User: The target is plasmid stabilization system protein ParE from Desulfomicrobium.

Target sequence: MLSIKWTPPARQDILEAAKHALEEDPAKAAKLAATIFKAVEQLALFPGSAPPGRIEGTRQLNLPKLPFVIVYKIGFTELHILRILHNSRHPGHQNVP

Starting antibody Fv, with heavy (HC) and light (LC) chains each numbered sequentially: VH: EVQLVESGGGLVQPGGSLRLSCVASGFTFSDYGMNWVRQAPGKGLEWLSYISSSGSNTYYADSVKGRFTISRDNAKNSMYLQMNSLRAEDTAVYYCVRLGLTSDPDFPLHLFDSWGQGTLVTVSS VL: DIVMTQSPLSLPVTPGEPASISCRSSQSPPEDEYIYPDWYLQKPGQSPQLLIYLNSYRASGVPDRFSGSGSGTDFTLKISRVEAEDVGVYYCMQFFYGLTFGQGTRLEIK

In silico complex, binder last:
Amino acid sequence: MLSIKWTPPARQDILEAAKHALEEDPAKAAKLAATIFKAVEQLALFPGSAPPGRIEGTRQLNLPKLPFVIVYKIGFTELHILRILHNSRHPGHQNVP
Amino acid sequence: EVQLVESGGGLVQPGGSLRLSCVASGFTFSDYGMNWVRQAPGKGLEWLSYISSSGSNTYYADSVKGRFTISRDNAKNSMYLQMNSLRAEDTAVYYCVRLGLTSDPDFPLHLFDSWGQGTLVTVSS
Amino acid sequence: DIVMTQSPLSLPVTPGEPASISCRSSQSPPEDEYIYPDWYLQKPGQSPQLLIYLNSYRASGVPDRFSGSGSGTDFTLKISRVEAEDVGVYYCMQFFYGLTFGQGTRLEIK
């Protein structure tokens, strides 16, 4: 099982998603957090389970019930979470370099 | 350092009204949703109300819906609870509680991560 | 709304021994959704403090003798070795379907 490392951009992505969810409904913020952390834990156990991303060496996991994509990279001993992107009103958000 | 200071508690007769205040410091108040939670003497915790960071969305427990009104003034770093039609069962310590966004770099969202010291409301004839 | 039911309500423990507190939700979540409770400790004369969030993550500064586990409707807080400073009332809480606390479990040293 790989150790999980959150990059600064990924941490900022979560903060922005959580703030948006909290403006609507605190239960949405709680469900968002639970879903993202659960998915990342599963990726630490099965790092190759998501398809390759557009940039060599990255992978992308689409979350089944949320409009978010986890962009990550498999290191030697670590799983690097690079971005948490919203499928939102900005069609380019899913195209991480 | 995060600080939440409640005030406005006191003795009030049944049917009366009271307004609680919570003054926040040590963080950007306008970035956080806020809550009121109460604890009757010798009893457990009861969540009462939530207000979003902008103040645009509010939620209430059924026990206080229609009687209590939560509000905030972000320019004054303050949150309020207007309590009307008070009953003996509203006797409790009332806590101001910050919701959700923590300075913890490993998890940016914690429920109820900072609590005030509370203000006592006693509703008695 | 979901009722969170704790057991036991009173828990006398010998120092150095383990302790276990149960929290059960009154409803199962919809398919593909989950309830992950938070746990709070209220020490005598103090405001509550967060111990465990999302069922199993320790809050900053919480000793590793505290752990949370469970799934579905049944959740458990464990203390591997109880110390004198662990005395207080423990609450589970859920934020997914309304906001509700358990009744509390009073942990005491016997």
């Amino acid at each position: 099982m790989l150790s999980i490392k959150w990059t600064p951009p990924a941490r900022q992505d979560i903060l922005e998603a959580a703030k948006h969810a909290l403006e609507e409904d605190p239960a949405k913020a709680a469900k968002l957090a639970a879903t993202i952390f659960k998915a990342v834990e599963q990726l630490a156990l099965f790092p190759g389970s998501a398809p390759p991303g557009r940039i060599e060496g990255t992978r992308q996991l689409n979350l089944p019930k949320l409009p978010f994509v986890i962009v990550y990279k498999i290191g030697f001993t670590e799983l690097h979470i690079l971005r948490i992107l919203h499928n939102s009103r900005h069609p380019g958000h899913q195209n991480v370099p | 350092e995060v600080q939440l200071v409640e005030s406005g508690g006191g003795l009030v007769q049944p049917g009366g009204s009271l307004r609680l205040s919570c003054v926040a410091s040590g963080f950007t108040f306008s970035d956080y949703g806020m809550n009121w939670v109460r604890q009757a003497p010798g009893k457990g915790l009861e969540w009462l109300s939530y207000i979003s960071s902008s103040g645009s969305n509010t939620y209430y427990a059924d026990s206080v819906k229609g009687r209590f009104t939560i509000s905030r003034d972000n320019a004054k770093n303050s949150m309020y609870l207007q309590m009307n039609s008070l009953r003996a069962e509203d006797t409790a310590v009332y806590y101001c509680v910050r919701l959700g966004l923590t300075s913890d770099p490993d998890f940016p969202l914690h429920l109820f991560d900072s609590w005030g010291q509370g203000t006592l409301v006693t509703v008695s004839s | 709304d979901i009722v969170m039911t704790q057991s036991p309500l009173s828990l006398p423990v010998t120092p150095g021994e383990p302790a276990s507190i149960s929290c059960r939700s009154s409803q199962s979540p919809p398919e593909d959704e989950y309830i992950y409770p938070d746990w709070y400790l209220q020490k005598p004369g103090q405001s509550p403090q967060l111990l465990i969030y999302l069922n199993s993550y320790r809050a900053s500064g919480v000793p590793d003798r505290f752990s949370g586990s469970g799934s579905g409707t049944d959740f458990t807080l464990k203390i591997s070795r109880v110390e004198a400073e662990d005395v207080g009332v423990y609450y589970c809480m859920q934020f997914f379907y309304g906001l509700t606390f358990g009744q509390g479990t009073r942990l005491e040293i016997k």

Expert: Every structure and outcome here is a computed prediction; none comes from measurement.

User: Is HC Y50->K / LC F96->Y a gain, a loss or neutral for binding?

Expert: A predicted loss. The mutations put a positive charge in CDR-H2 and a hydroxyl in CDR-L3. Neither this design nor the starting one docks convincingly, so contacts cannot explain the drop. The starting design stays.

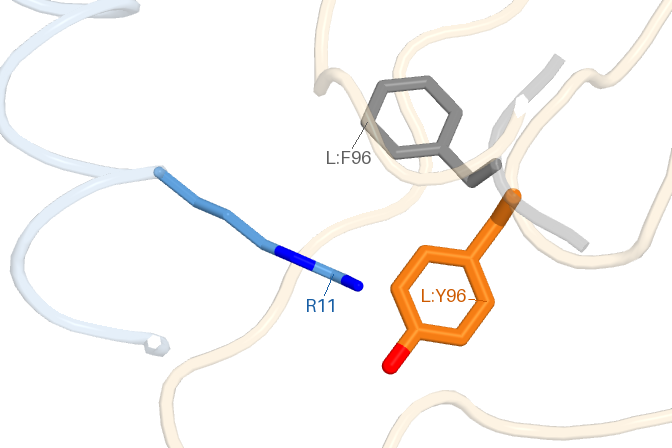
LC F96->Y near target R11, with the old binder laid onto the new pose, the old side chain gray, the new one orange and target residues blue. Each close-up shows one of several predicted models, with close polar atoms joined by dashes; some don't hold up in repeat predictions, and the text doesn't count them.

User: Briefly: HC N57->D / LC Y36->F and binding?

Expert: The pair is predicted to impair it. CDR-H2 gains a negative charge and CDR-L1 loses a hydroxyl, but again there is no reliable pose from which to read a cause. Neither mutation is kept.

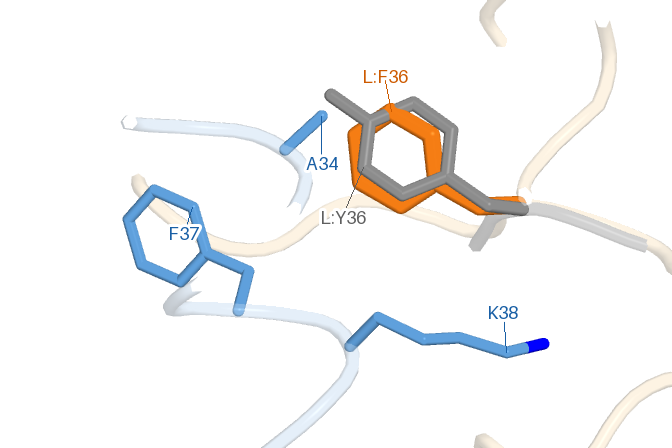
LC Y36->F near target A34, F37 and K38, with the old binder laid onto the new pose.

User: Suppose LC Y97->L goes in. What happens to binding?

Expert: Predicted binding stays about the same. The starting pose is too uncertain to give this CDR-L3 tyrosine a role, and the leucine makes no consistent contact with the target. The starting design remains the best so far.

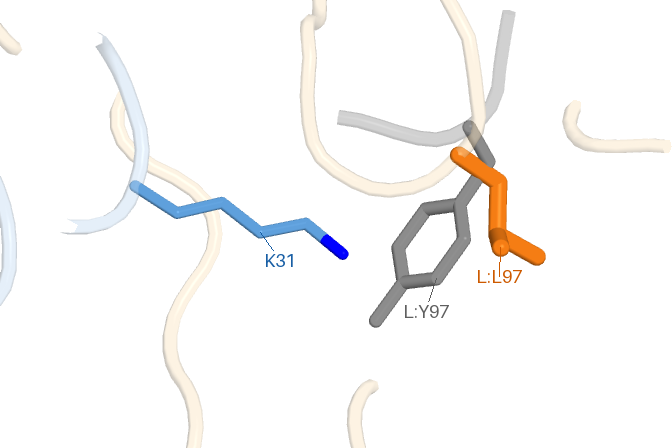
LC Y97->L beside target K31.

User: Give a verdict on HC L109->W: tighter, looser or the same?

Expert: Tighter, by prediction. Where the leucine design had no dependable pose, this CDR-H3 tryptophan rests against target A33 and A34. Alanines leave a shallow, nonpolar patch on a helix, which a broad ring probably covers well. This becomes the best design so far.

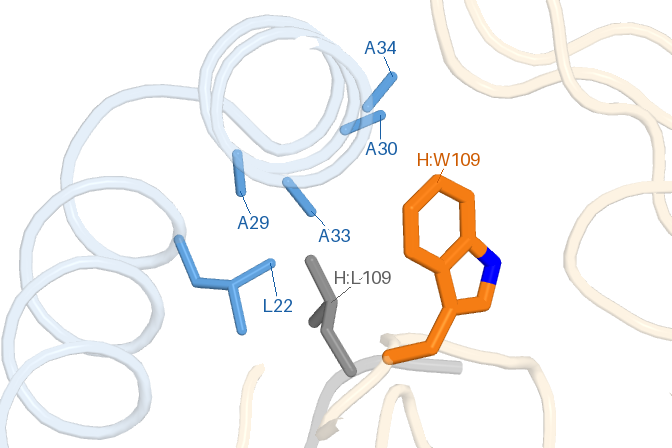
HC L109->W among target L22, A29, A30, A33 and A34.

User: Does HC S52->H / LC Y34->M damage binding?

Expert: It does; predicted binding suffers badly. HC S52 in CDR-H2 hydrogen-bonds to target E23, and LC Y34 in CDR-L1 lies against target K38. After the mutations, no reliable pose remains. Histidine may be too bulky for the serine's place, though the methionine could also be responsible. Both are dropped.

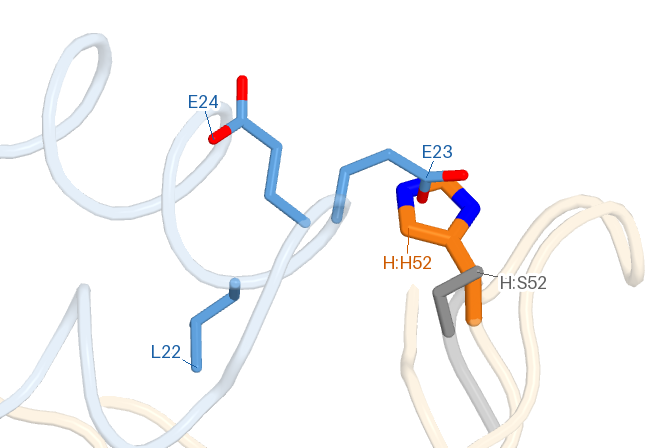
HC S52->H near target L22, E23 and E24, with the variant laid onto the earlier design's pose.

User: Gain, loss or neutral for LC Y34->F?

Expert: Neutral in the prediction. Phenylalanine leans on target K38 as tyrosine does, suggesting that the hydroxyl is dispensable. A salt bridge also appears between LC D32 and target K65, without a clear benefit. The best design so far keeps its tyrosine.

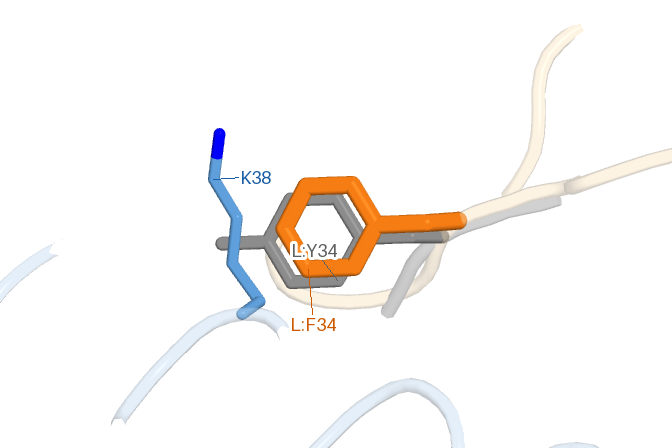
LC Y34->F beside target K38.

User: In brief, what does HC Y50->F / HC D106->M do to binding?

Expert: No real effect is predicted. HC F50 still touches target P26 but lacks the tyrosine's hydrogen bond to the target L22 backbone. In CDR-H3, methionine loses the backbone hydrogen bond that HC D106 makes to target W6.

The loop's other contacts shift: HC F107 leaves target W6 and F37, while HC P105 trades its bond to target R11 for packing on W6, and HC L101 and W109 reach target K19 and A18. These changes may cancel out. Neither mutation is kept.

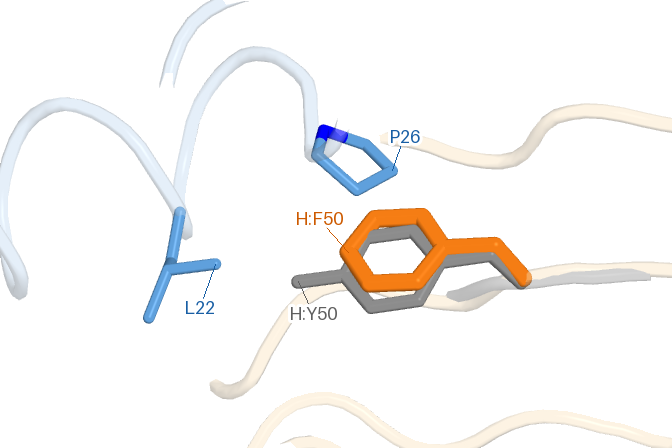
HC Y50->F beside target L22 and P26.

User: What happens to binding with LC Y97->Q?

Expert: It is expected to stay put. Tyrosine rests on target K31, whereas glutamine finds no lasting partner. Together with the earlier leucine result, this suggests the contact contributes little. The best design so far is unchanged.

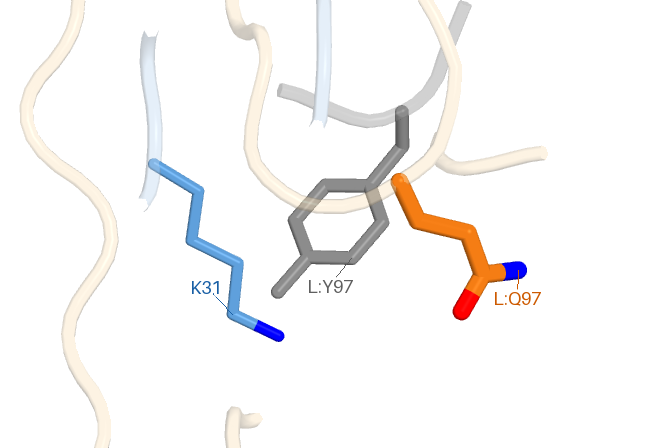
LC Y97->Q beside target K31.

User: Tighter, looser or the same with HC S52->R / HC F107->Y?

Expert: Much looser, as modelled. HC S52 bonds to target E23, and HC F107 sits against nonpolar target W6, I14 and F37. The mutated design no longer docks reliably. Arginine might suit a glutamate by charge yet be too large here, and a hydroxyl may fit poorly in the hydrophobic patch. Both larger replacements for HC S52 come with a second mutation, so crowding is only an inference. The pair is discarded.

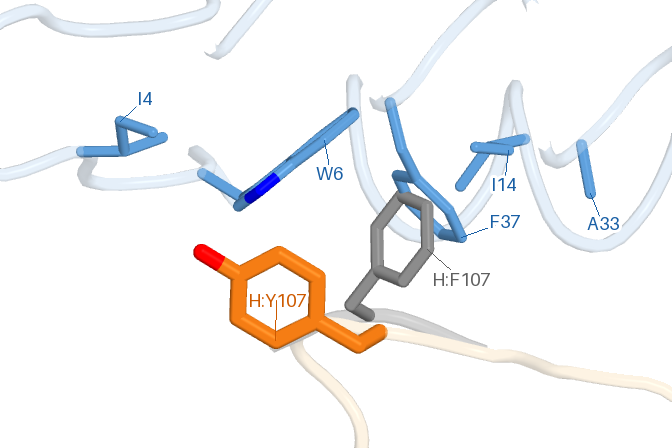
HC F107->Y among target I4, W6, I14, A33 and F37.

User: Assess whether LC F95->V damages binding.

Expert: It doesn't; predicted binding is about level. This CDR-L3 phenylalanine only grazes target P26, A27 and A30. Valine settles against P26, while LC L99 loses that contact and HC H110 picks up target A18. It looks like an even exchange, and the mutation is not kept.

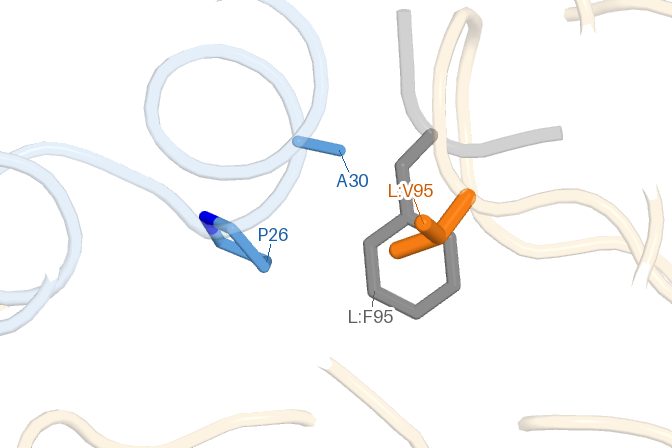
LC F95->V beside target P26 and A30.

User: How would you label HC Y59->R / HC D106->I: gain, loss or neutral?

Expert: A large predicted gain. In CDR-H2, arginine keeps the tyrosine's hydrogen bond to the target E24 backbone, gives up target P26 and adds a salt bridge to target D25. HC I106 loses the backbone bond to target W6 and only brushes W6 and R11.

Elsewhere, HC N57 gains contact with target E23 and E24, and HC P108 with target R11, while HC S53 loses a backbone bond to E23 and HC L99 leaves target L22. A positive charge facing three consecutive acidic residues is a plausible cause, though the arginine is not tested alone. Both mutations enter the best design so far.

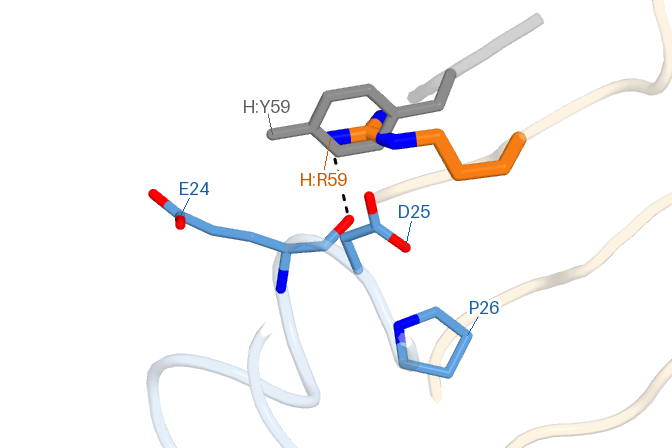
HC Y59->R beside target E24, D25 and P26.

User: Briefly: HC T102->V / HC D104->Y and binding?

Expert: Essentially no predicted effect. In CDR-H3, neither threonine nor valine at HC 102 holds a steady contact, and both aspartate and tyrosine at HC 104 merely skim target R11. There seems little to lose in this pose, and neither mutation is kept.

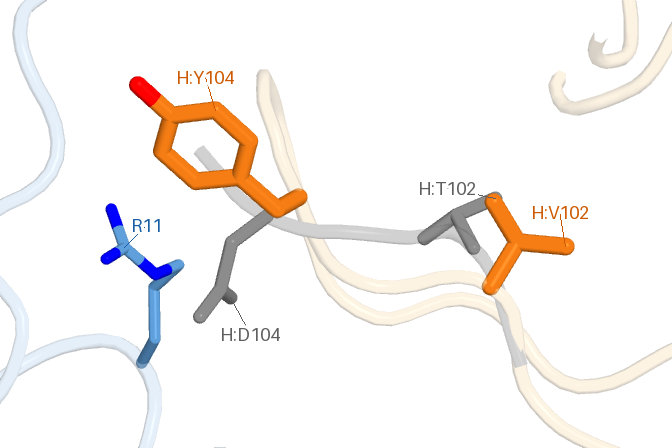
HC T102->V / HC D104->Y near target R11.

User: If LC Y36->G is introduced, what happens to binding?

Expert: Predicted binding decreases sharply. The tyrosine lies across target A34 and F37 and hydrogen-bonds to target E41, all on one helix. Glycine removes both ring and hydroxyl and may make CDR-L1 more flexible; the pose becomes unreliable. This single mutation points to LC Y36 as an anchor, and the tyrosine stays.

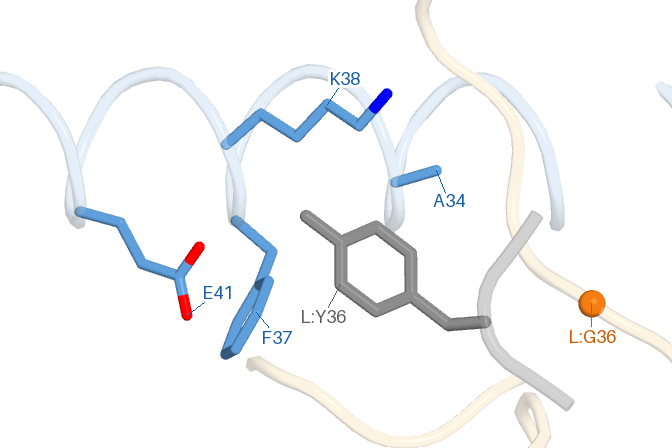
LC Y36->G near target A34, F37, K38 and E41.

User: Your verdict on HC S103->A / LC L54->K: tighter, looser or the same?

Expert: Looser, in the prediction. HC 103 has no stable contact either way. In CDR-L2, lysine still touches target F37, as leucine does, but LC Y57 leaves F37, LC Y36 loses its bond to target E41, and HC P108 leaves target R11. New contacts from HC F107 to target I36 and LC E31 to target K65 apparently do not compensate. A charge may disturb the packing around F37, although the alanine's share is unknown. Neither is kept.

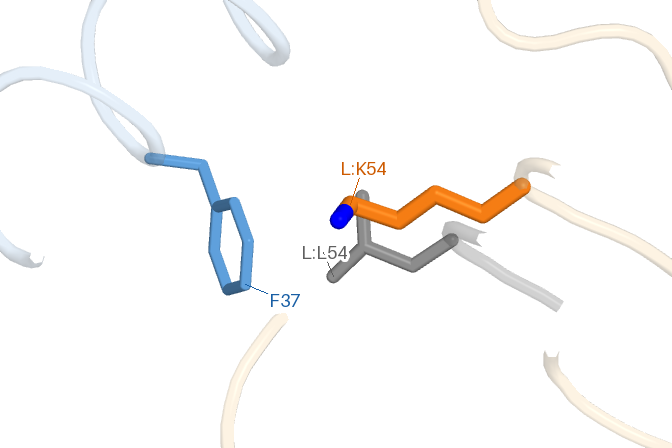
LC L54->K beside target F37.

User: Does HC I106->D / LC F96->I damage binding?

Expert: It doesn't; predicted binding improves. The restored HC D106 makes a backbone hydrogen bond to target R11, which isoleucine hardly reaches. LC I96 keeps the phenylalanine's packing on target A30 and K31 but loses A34 and a backbone bond to K31. LC Y36 gains packing on target E41.

The smaller side chain may let CDR-L3 settle better, or aspartate may suit the nearby arginine; the pair does not separate these. It does suggest that HC I106 is not needed to sustain the earlier gain. This is now the best design so far.

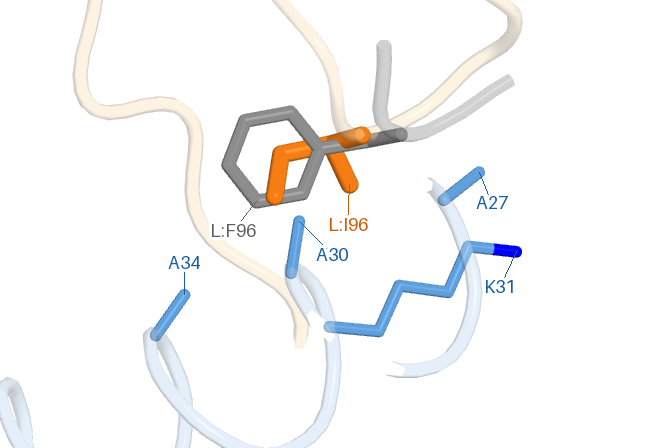
LC F96->I among target A27, A30, K31 and A34.

User: Gain, loss or neutral for HC W109->Y / LC Y34->Q?

Expert: A large predicted loss. Tryptophan covers target A33 and A34, while tyrosine reaches only A33. LC Q34 makes only glancing contact with target A34 and K38, replacing the ring's packing on K38. LC Y36 also loses packing on target E41, although HC H110 and LC L99 gain target A18 and P26. Thinner coverage of the helix could explain the drop, with either mutation contributing. Both are dropped.

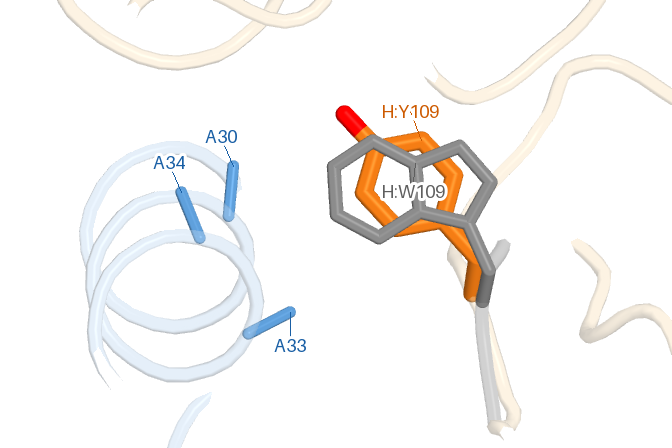
HC W109->Y beside target A30, A33 and A34.

User: In short, HC S53->A / LC Y36->F and binding?

Expert: The pair is expected to impair it. Each mutation removes a hydroxyl bonded to a glutamate: HC S53 to target E23, and LC Y36 to target E41. Alanine scarcely meets E23, and phenylalanine keeps target A34 and F37 but swaps E41 for K38. LC E31 gains a backbone bond to target K65. The lost bonds are a likely cause, though neither mutation is isolated, and neither is kept.

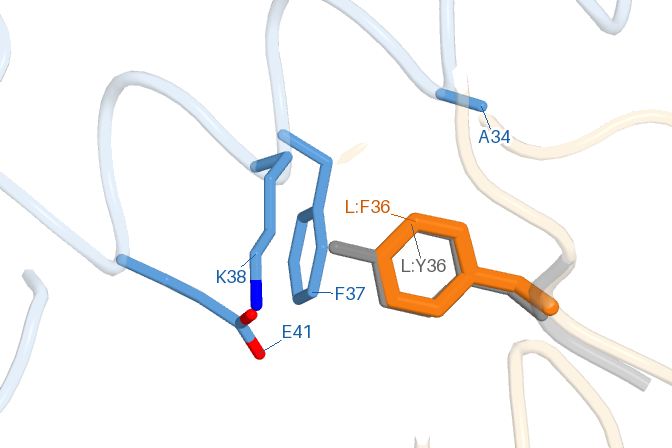
LC Y36->F among target A34, F37, K38 and E41.

User: Which design is best overall, and what does this target want from a binder?

Expert: The best carries HC Y59->R / HC L109->W / LC F96->I, with HC 106 back to aspartate. It has a confidently modelled interface and is predicted to bind far better than the start.

Final sequences: VH: EVQLVESGGGLVQPGGSLRLSCVASGFTFSDYGMNWVRQAPGKGLEWLSYISSSGSNTRYADSVKGRFTISRDNAKNSMYLQMNSLRAEDTAVYYCVRLGLTSDPDFPWHLFDSWGQGTLVTVSS VL: DIVMTQSPLSLPVTPGEPASISCRSSQSPPEDEYIYPDWYLQKPGQSPQLLIYLNSYRASGVPDRFSGSGSGTDFTLKISRVEAEDVGVYYCMQFIYGLTFGQGTRLEIK

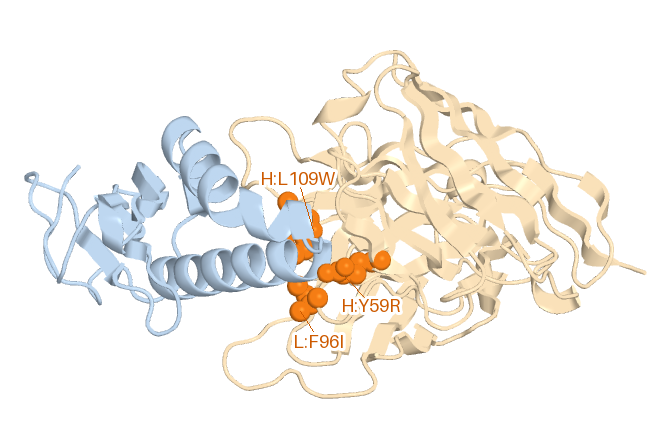
The whole final complex, with the target pale blue, the binder pale orange and side chains that differ from the start as orange spheres.

The predictions favor broad nonpolar coverage of the helix running from target A30 to E41. HC W109 covers A33 and A34, HC F107 meets W6, I14, A33 and F37, and LC L54 and Y57 flank F37. LC Y36 supplies both a ring and a hydrogen bond to E41. LC 34 takes either tyrosine or phenylalanine against K38, and LC I96 fits against A30 and K31.

At the target's acidic E23 to D25 stretch, they favor small hydrogen-bond donors, HC S52, S53, S54 and N57, with HC R59 pairing with D25. In the final model, HC 101 to 108 also gathers around target R11, including a salt bridge from HC D104, though substitutions at HC 102 and 104 make little difference in an earlier design. LC 95 and 97 appear tolerant too.

The clearest thing to avoid is stripping the side chain from LC Y36. On the weaker evidence of paired mutations, the predictions also disfavor bulk at HC 52, a smaller ring at HC 109, a nonaromatic residue at LC 34, added polarity at HC 107 or LC 54, and removing the hydroxyls that reach target E23 and E41.